The target is mitogen-activated protein kinase kinase kinase 7-like isoform X1 from the nasuta subgroup, and the sequence shown may be a single domain of it. Its site combines two helical stretches with neighbouring loops, mixing hydrophobic side chains with polar groups. The binder is a 113-residue nanobody (VHH). All structures and outcomes described here are computed predictions, not experimental measurements.

Target sequence: MTKMVGEFYYMAPEIVEVSKYTEKCDVYSFGIILWEVMSRKKPFYNLENKTSYFILNKVIEGLRPDVNDLNDVNGIQNSAQIKMWITNCWDADPEKRPTMHELMTNFTHIV

Starting nanobody: DVQLQASGGGSVQAGGSLRLSCVASQNIEDFLLLGWYRQVPGSQRERVALIIGDDLYYAGSVEGRFTISRDNAKNSIYLQMNNLKPEDSAVYYCRALGDFDYWGQGTQVTVSS

Predicted structure:
């Protein structure tokens, strides 16, 4: 249970919904991981119902980790740019997500 | 590679029952997601019933009527379908998703009025 729950938090919704998906799934996972690192919190820590099927359905419907958790972390304000990169990475539309190359090229601006 | 062989489809009248089976050529214990999808011509495949870790998912349209199960010793996944409706008519595909994404060949279910 615990191991499997952690793994699906990072899984792009199109993997579950349809048979066809691309490397943009890795960009989605990166966005969730970046949120976790920058917020210092676990995805969906504040939900009462943490069963995999509940979270999975909500993610398919648009649920994402709370971007307000990125404000004032350890005395450091995350820039609007960091928040924008995170939210772009986990866009429901894979074509709107940045490429992995774009992320790696621009990663130093996140610090 | 893992091969998935789906079976158990057929034609039934509304209100009837069918049981679908999916036999894997290898151990199914380590897959992240196991389950059944269905597809009507001209539409995308849609989730029907899934096993994700120890949790079960059912589409709202089938909840209470369909039951997914697995038998790890037989490397098999099952879908018991009760109180079938014409809108359940579709090709049903089993899936095993882990390091790789495997699909069965499909089995046709046809429910007449």
């Amino acid at each position: 249970m615990t191991k499997m729950v952690g793994e699906f938090y990072y899984m792009a919704p199109e993997i579950v919904e349809v048979s066809k998906y691309t490397e943009k799934c890795d960009v989605y996972s990166f966005g969730i991981i970046l949120w976790e690192v920058m917020s210092r919190k676990k995805p969906f820590y504040n939900l009462e119902n943490k069963t995999s099927y509940f979270i999975l359905n909500k993610v398919i419907e648009g649920l994402r980790p709370d971007v307000n958790d990125l404000n004032d972390v350890n005395g450091i304000q995350n820039s609007a740019q960091i928040k924008m990169w995170i939210t772009n990475c986990w866009d429901a539309d894979p074509e709107k997500r940045p490429t992995m190359h774009e992320l790696m090229t621009n990663f130093t601006h996140i610090v | 590679d893992v091969q998935l062989q789906a079976s158990g489809g057929g034609s039934v009248q509304a209100g009837g029952s069918l049981r679908l089976s999916c036999v894997a050529s290898q151990n199914i214990e380590d897959f992240l997601l196991l389950g059944w999808y269905r597809q009507v011509p001209g539409s995308q495949r849609e989730r029907v019933a899934l096993i994700i870790g120890d949790d079960l998912y059912y589409a709202g349209s089938v909840e209470g009527r369909f039951t997914i199960s697995r038998d790890n010793a037989k490397n098999s996944i099952y879908l018991q379908m009760n109180n079938l409706k014409p809108e359940d008519s579709a090709v049903y595909y089993c899936r095993a998703l882990g390091d790789f994404d495997y699909w069965g060949q499909g089995t046709q279910v046809t429910v007449s009025s």

Numbering is sequential along each chain and follows no antibody scheme. Each mutant is made from, and compared with, the current lead, which is initially the starting nanobody.

## Mutant 1

The swaps p.Leu33Ser, p.Leu56Gly and p.Leu97Ile together underperform in silico. In the current lead, binder Leu33 in CDR1 rests against target Val16, binder Leu97 in CDR3 meets target Met11, and binder Leu56 in CDR2 grazes target Tyr53. The mutant has no reliable pose, so its contacts are unknown. Lost hydrophobic surface is one possible cause.

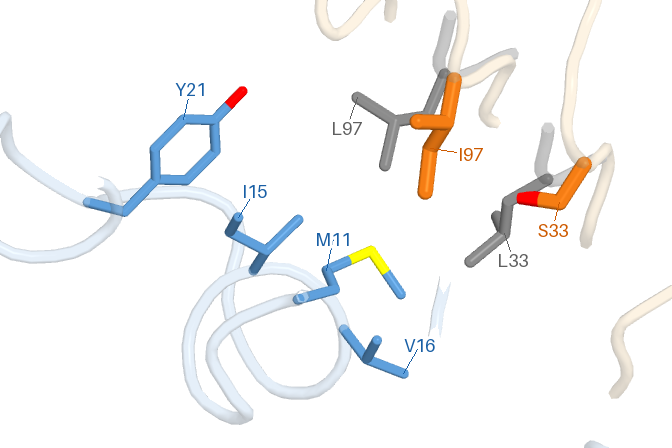
Swaps p.Leu97Ile and p.Leu33Ser laid onto the earlier pose, with old side chains gray, new ones orange and target Met11, Ile15, Val16 and Tyr21 blue. In every panel, a dashed line is a polar contact in that particular model; the discussion ignores those that don't recur across predictions.

## Mutant 2

Changing CDR2 with p.Ile52Arg, p.Gly53Leu and p.Asp55Tyr also underperforms in silico. Binder Ile52 originally lies against target Ser52 and Leu56, binder Asp55 hydrogen-bonds to target Ser52, and binder Gly53 just reaches target Met4. All three replacements are larger and may crowd the interface, though the mutant cannot be placed with confidence.

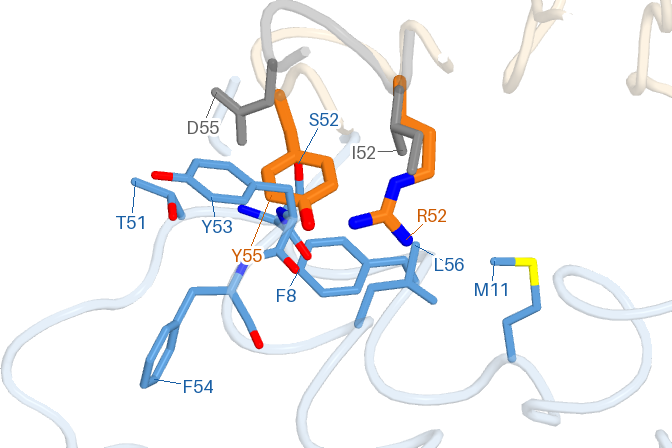
Swaps p.Ile52Arg and p.Asp55Tyr laid onto the earlier pose near target Ser52, Tyr53 and Leu56.

## Mutant 3

With p.Leu33Arg and p.Asp55Asn, the nanobody underperforms the current lead in silico. The first swap puts a charge where leucine covered target Val16, and the second removes one from the side chain bonded to target Ser52. No dependable pose emerges, and either swap could be responsible.

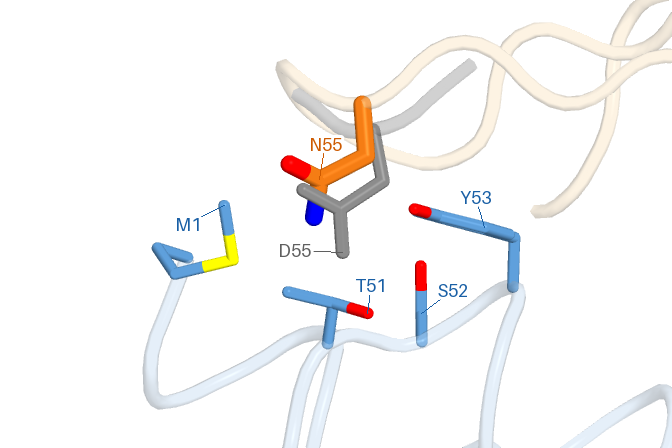
Swap p.Asp55Asn laid onto the earlier pose beside target Thr51, Ser52 and Tyr53.

## Mutant 4

The combination of p.Ile52Pro, p.Leu97Tyr and p.Asp101Trp underperforms in silico, and its placement is uncertain. Proline may distort CDR2 near target Ser52 and Leu56. In CDR3, bulky rings replace both the leucine on target Met11 and the aspartate that hydrogen-bonds to target Tyr21.

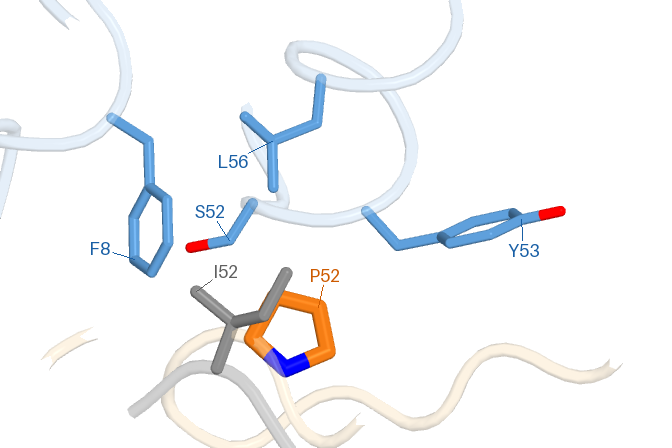
Swap p.Ile52Pro with target Phe8, Ser52, Tyr53 and Leu56.

## Mutant 5

On its own, p.Arg95Thr underperforms in silico. Binder Arg95 in CDR3 donates a hydrogen bond to the backbone of target Ile15. Threonine is probably too short to span that distance, and the mutant has no well-defined pose.

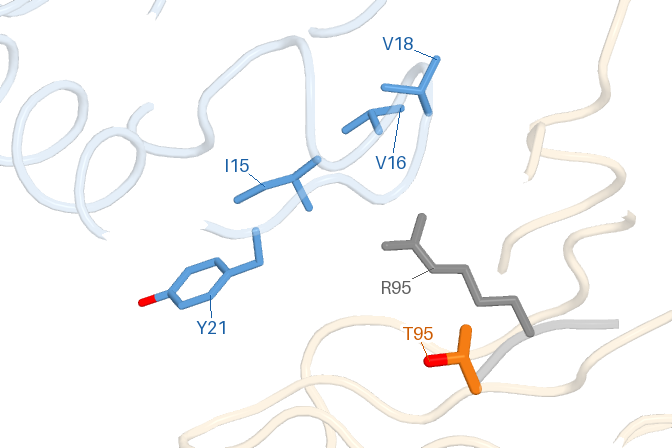
Swap p.Arg95Thr with target Ile15, Val16, Val18 and Tyr21.

## Mutant 6

Another swap at that position, p.Arg95Tyr, likewise underperforms in silico and leaves the pose unresolved. Tyrosine is longer than threonine and can donate a hydrogen bond, but its rigid, neutral side chain may not approach the target Ile15 backbone as arginine does.

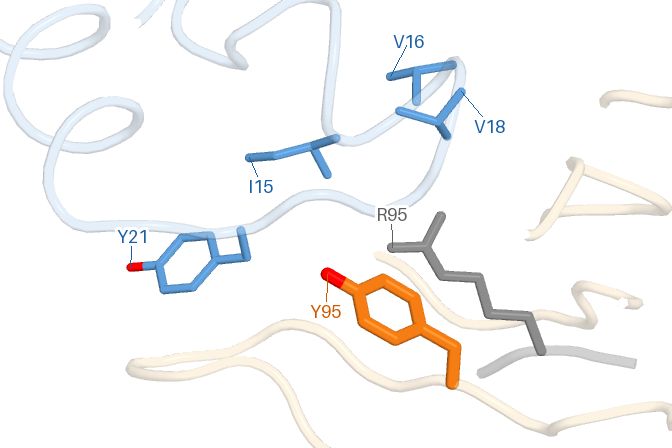
Swap p.Arg95Tyr beside target Ile15, Val16, Val18 and Tyr21.

## Mutant 7

Pairing p.Asp55Ser with p.Arg95Val underperforms in silico. Both swaps shorten hydrogen-bonding side chains, the partners of target Ser52 and Ile15 respectively, and no trustworthy pose results. Losing the arginine could be explanation enough, so the effect of the serine remains unknown.

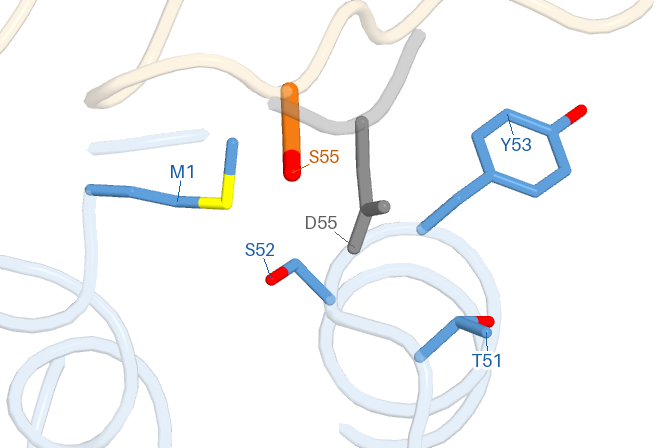
Swap p.Asp55Ser with target Met1, Thr51, Ser52 and Tyr53.

## Mutant 8

The mutant carrying p.Gly53Asp and p.Asp101Tyr roughly matches the current lead in silico. Binder Asp53 gains a hydrogen bond to target Ser52, while binder Tyr101 lies against target Ile15 and Tyr21 but gives up the hydrogen bond to the latter. Elsewhere, binder Arg47 loses its bond to target Asn57, and binder Asp55 its packing against target Ser52. Gains and losses may cancel, and neither swap is kept.

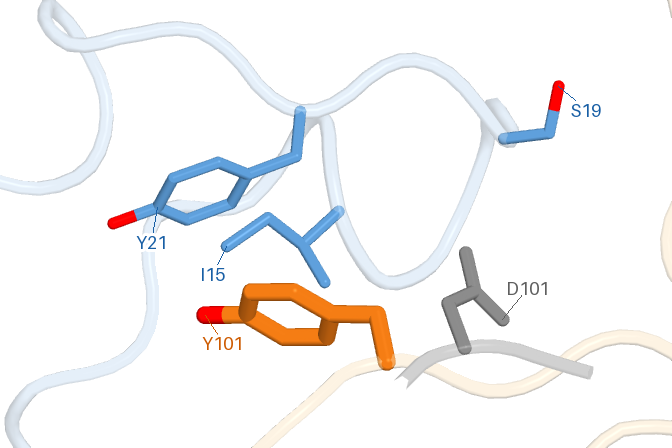
Swap p.Asp101Tyr with target Ile15, Ser19 and Tyr21.

## Mutant 9

Together, p.Leu32Ile, p.Leu56Gln and p.Asp101Glu underperform in silico. They reshape the CDR1 side chain on target Met4 and Met11, make a marginal contact with target Tyr53 polar, and lengthen the acid bonded to target Tyr21. Without a reliable pose, the contacts cannot show which change matters.

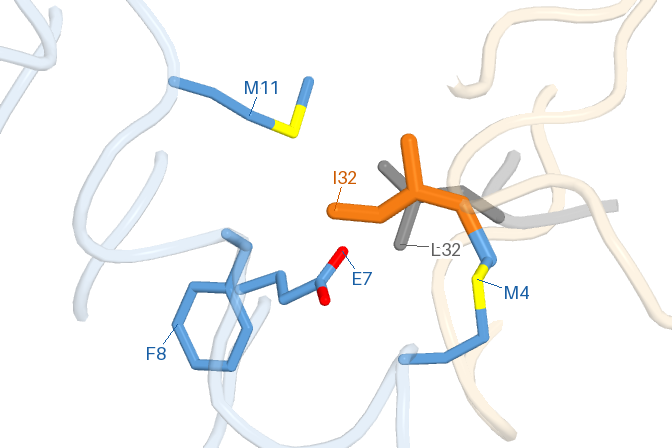
Swap p.Leu32Ile with target Met4, Glu7, Phe8 and Met11.

## Mutant 10

The CDR2 swaps p.Asp55Thr and p.Tyr57Arg outperform the current lead in silico by a wide margin. Binder Tyr57 formerly leaned on target Tyr53 and Asn57. The arginine replacing it hydrogen-bonds to the side chain and backbone of target Asn57, lies along target Ile60 and forms a salt bridge with target Glu61. Binder Thr55 bonds to target Asn57, where the aspartate engaged target Ser52.

The pose shifts as well. Binder Leu32 leaves target Met11 and gains target Ser52, Tyr53 and Leu56, while binder Arg47 loses its bond to target Asn57. Arginine's long stem and charged tip plausibly suit this helix, but neither swap is tested alone. Both are carried forward.

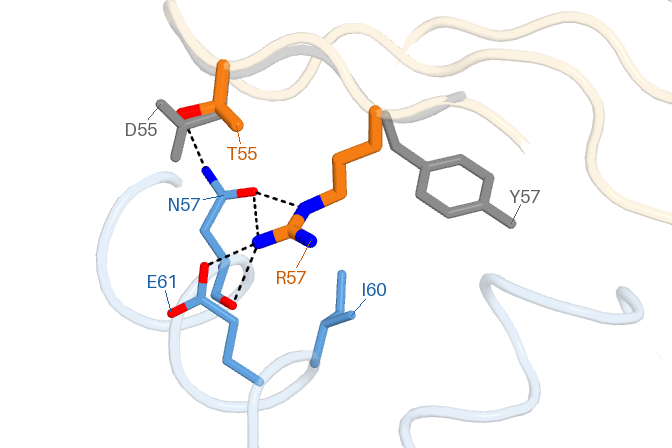
Swaps p.Asp55Thr and p.Tyr57Arg with target Asn57, Ile60 and Glu61, the old binder laid onto the new pose.

## Mutant 11

Introducing p.Leu32His and p.Ile52Ala yields a mutant that underperforms in silico. Binder Leu32 sits among target Phe8, Ser52, Tyr53 and Leu56, whereas histidine only brushes the two rings. Binder Ala52 keeps target Tyr53 but loses the isoleucine's contacts with target Leu56 and Asn57, and binder Arg57 slips off target Ile60. Poorer hydrophobic packing probably outweighs new contacts with target Val18 and Tyr21.

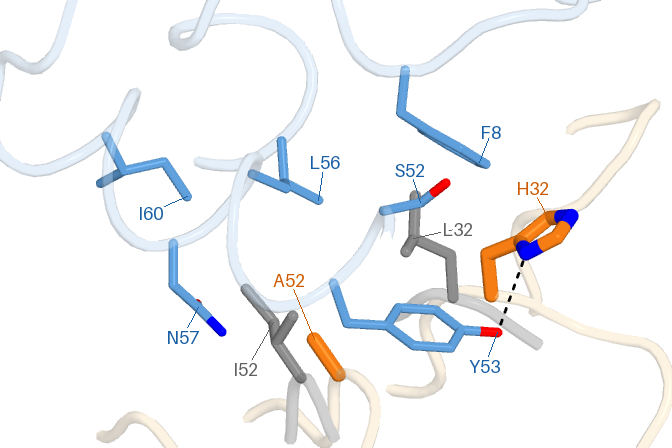
Swaps p.Leu32His and p.Ile52Ala with target Phe8, Tyr53, Leu56 and Asn57.

## Mutant 12

The triple swap p.Glu29Ile, p.Leu32Gln and p.Leu50Phe underperforms in silico. Binder Gln32 retains target Phe8 and Tyr53 but loses target Ser52 and Leu56, again suggesting that a polar residue fits poorly here. Binder position 29 still only skims target Tyr53, and binder Phe50 presses more closely on target Val16. Contacts with target Met11, Glu17 and Ile60 are lost elsewhere.

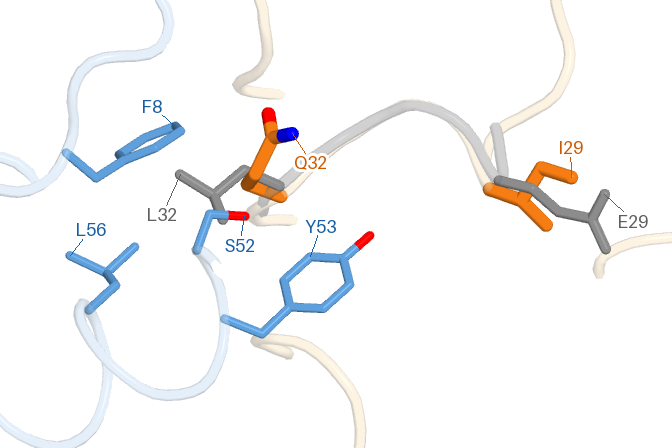
Swaps p.Leu32Gln and p.Glu29Ile with target Phe8, Ser52, Tyr53 and Leu56.

## Mutant 13

A single CDR3 swap, p.Asp99Ile, outperforms in silico and is kept. Binder Asp99 shared a backbone-to-backbone hydrogen bond with target Met4. Isoleucine loses it and only grazes target Phe8, but binder Leu32 now reaches target Met4. Removing a charge beside this nonpolar patch may help, although the contacts alone do not clearly explain the gain.

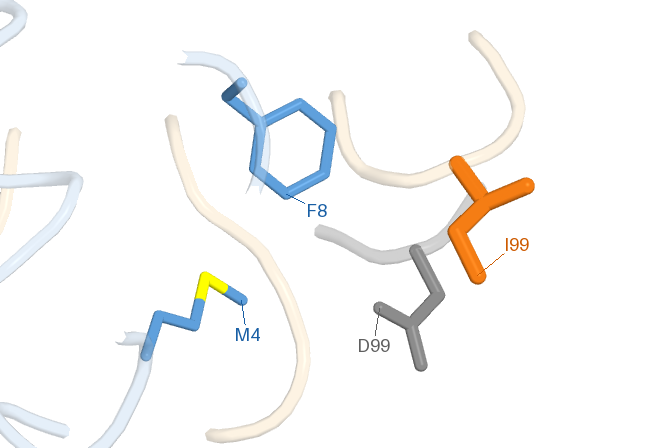
Swap p.Asp99Ile with target Met4 and Phe8.

## Mutant 14

With p.Leu32Ile, p.Leu33Val and p.Leu50Ser, the nanobody outperforms the current lead in silico. Binder Ile32 keeps all of leucine's partners except target Met11, and binder Val33 still covers target Val16, from which binder Ser50 largely withdraws. New backbone hydrogen bonds join binder Glu29 to target Tyr53 and binder Arg45 to target Ser19, and binder Gln44 meets target Val18.

Smaller side chains around target Val16 may let the framework settle closer. However, p.Leu32Ile also appeared in the underperforming mutant 9, and no single swap can be credited. All three are carried forward.

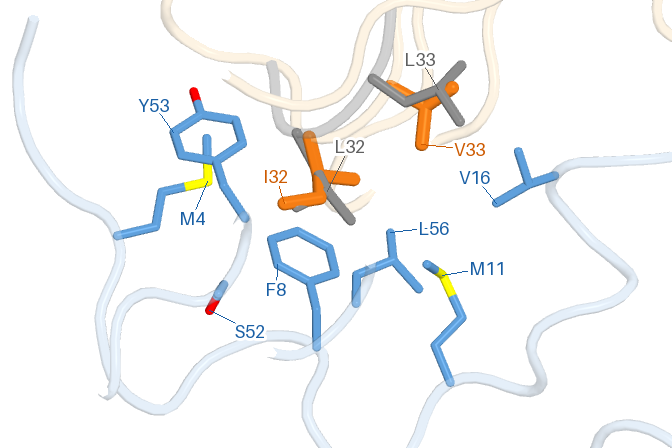
Swaps p.Leu32Ile and p.Leu33Val with target Met4, Phe8, Val16, Tyr53 and Leu56.

## Mutant 15

Combining p.Asp30Met, p.Ile52Gly and p.Gly53Phe underperforms heavily in silico. Binder Ile52 touches target Val16, Tyr53, Leu56 and Asn57, bridging both helical stretches, whereas binder Asp30 and Gly53 make only glancing contacts. Removing that bridge is a likely cause, but the added bulk may contribute, and the mutant cannot be reliably placed.

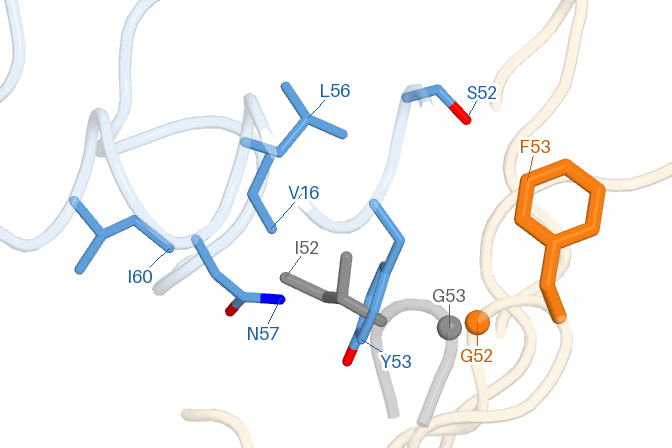
Swaps p.Ile52Gly and p.Gly53Phe with target Val16, Tyr53, Leu56 and Asn57.

## Mutant 16

The lone swap p.Arg95Leu underperforms in silico by a large margin. Arginine rests against target Ile15 and bonds to its backbone, while leucine holds no stable target contact. The recently gained contacts of binder Glu29, Gln44 and Arg45 also vanish, suggesting that the arginine helps seat the wider interface.

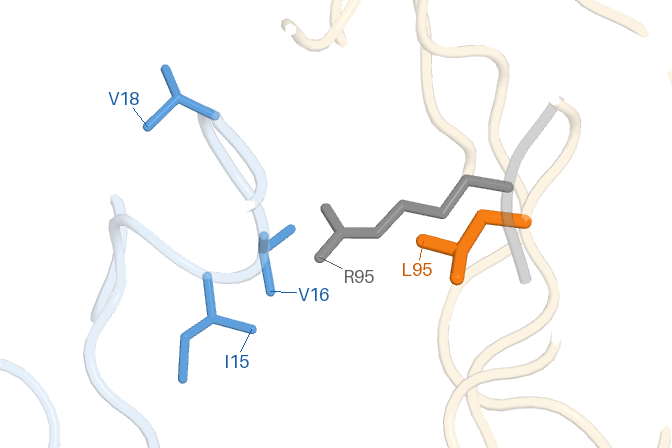
Swap p.Arg95Leu with target Ile15, Val16 and Val18.

## Mutant 17

A mutant bearing p.Gly53Ser and p.Arg95Tyr greatly underperforms in silico, with no convincing pose. Binder Gly53 scarcely meets target Tyr53, so the lost arginine at target Ile15 is the likelier cause, consistent with mutant 6. A cost from serine is not excluded.

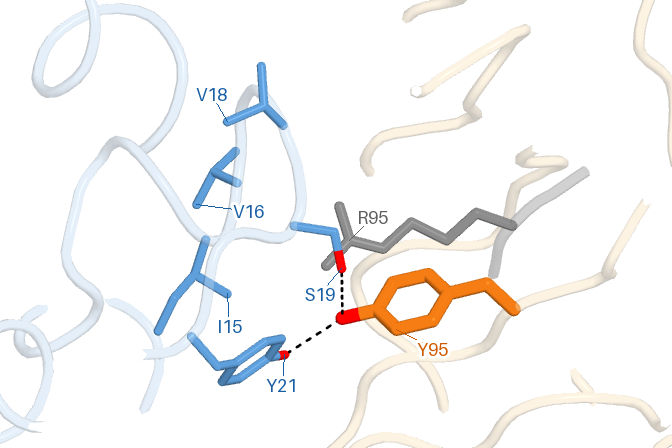
Swap p.Arg95Tyr with target Ile15, Val16, Val18, Ser19 and Tyr21.

## Mutant 18

The pair p.Ile32Val and p.Thr55Ile underperforms in silico. The shorter binder Val32 no longer reaches target Leu56. Binder Ile55 still touches target Asn57 but lacks threonine's hydroxyl and loses the hydrogen bond. Either loss may matter, and a new contact between binder Leu97 and target Phe8 does not appear to compensate.

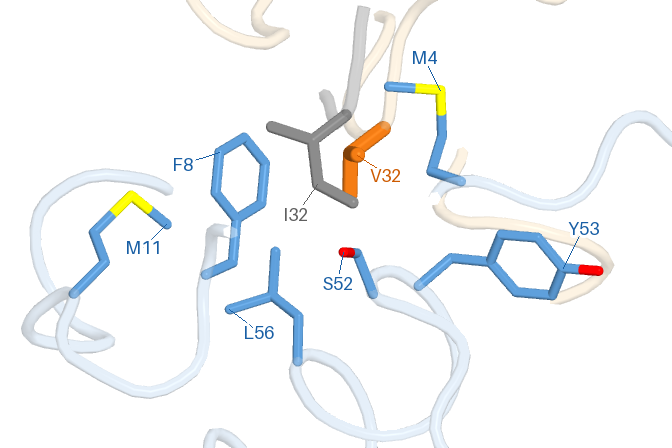
Swap p.Ile32Val with target Met4, Phe8, Ser52, Tyr53 and Leu56.

## The resulting design

The best design overall is mutant 14, which carries p.Leu32Ile, p.Leu33Val, p.Leu50Ser, p.Asp55Thr, p.Tyr57Arg and p.Asp99Ile. It far outperforms the starting nanobody in silico, and its interface is predicted with confidence.

Final sequence: DVQLQASGGGSVQAGGSLRLSCVASQNIEDFIVLGWYRQVPGSQRERVASIIGDTLRYAGSVEGRFTISRDNAKNSIYLQMNNLKPEDSAVYYCRALGIFDYWGQGTQVTVSS

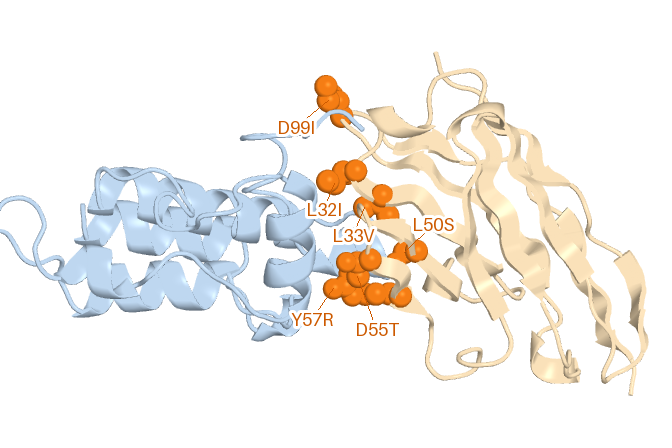
The whole final complex, with the target pale blue, the binder pale orange and side chains that differ from the start as orange spheres.

For this target, the predictions favor a hydrophobic centre flanked by polar anchors. Binder Ile32 and Ile52 supply aliphatic bulk against target Phe8, Tyr53 and Leu56, with binder Val33 on target Val16 and binder Leu97 on target Met11. On one flank, binder Arg95 reaches the target Ile15 backbone, while framework residues Tyr37, Arg45 and Arg47 bond to target Val16, Ser19 and Glu17 respectively. On the other, binder Thr55 and Arg57 offer hydrogen bonds to target Asn57, and the arginine pairs with target Glu61.

The predictions also favor isoleucine over aspartate at binder position 99 and, as part of a combined change, smaller residues at 33 and 50. They most clearly disfavor replacing binder Arg95. On the weaker evidence of combined swaps, they also argue against polar or shorter side chains at binder position 32, replacing the isoleucine at 52, and giving up the hydrogen bond at 55.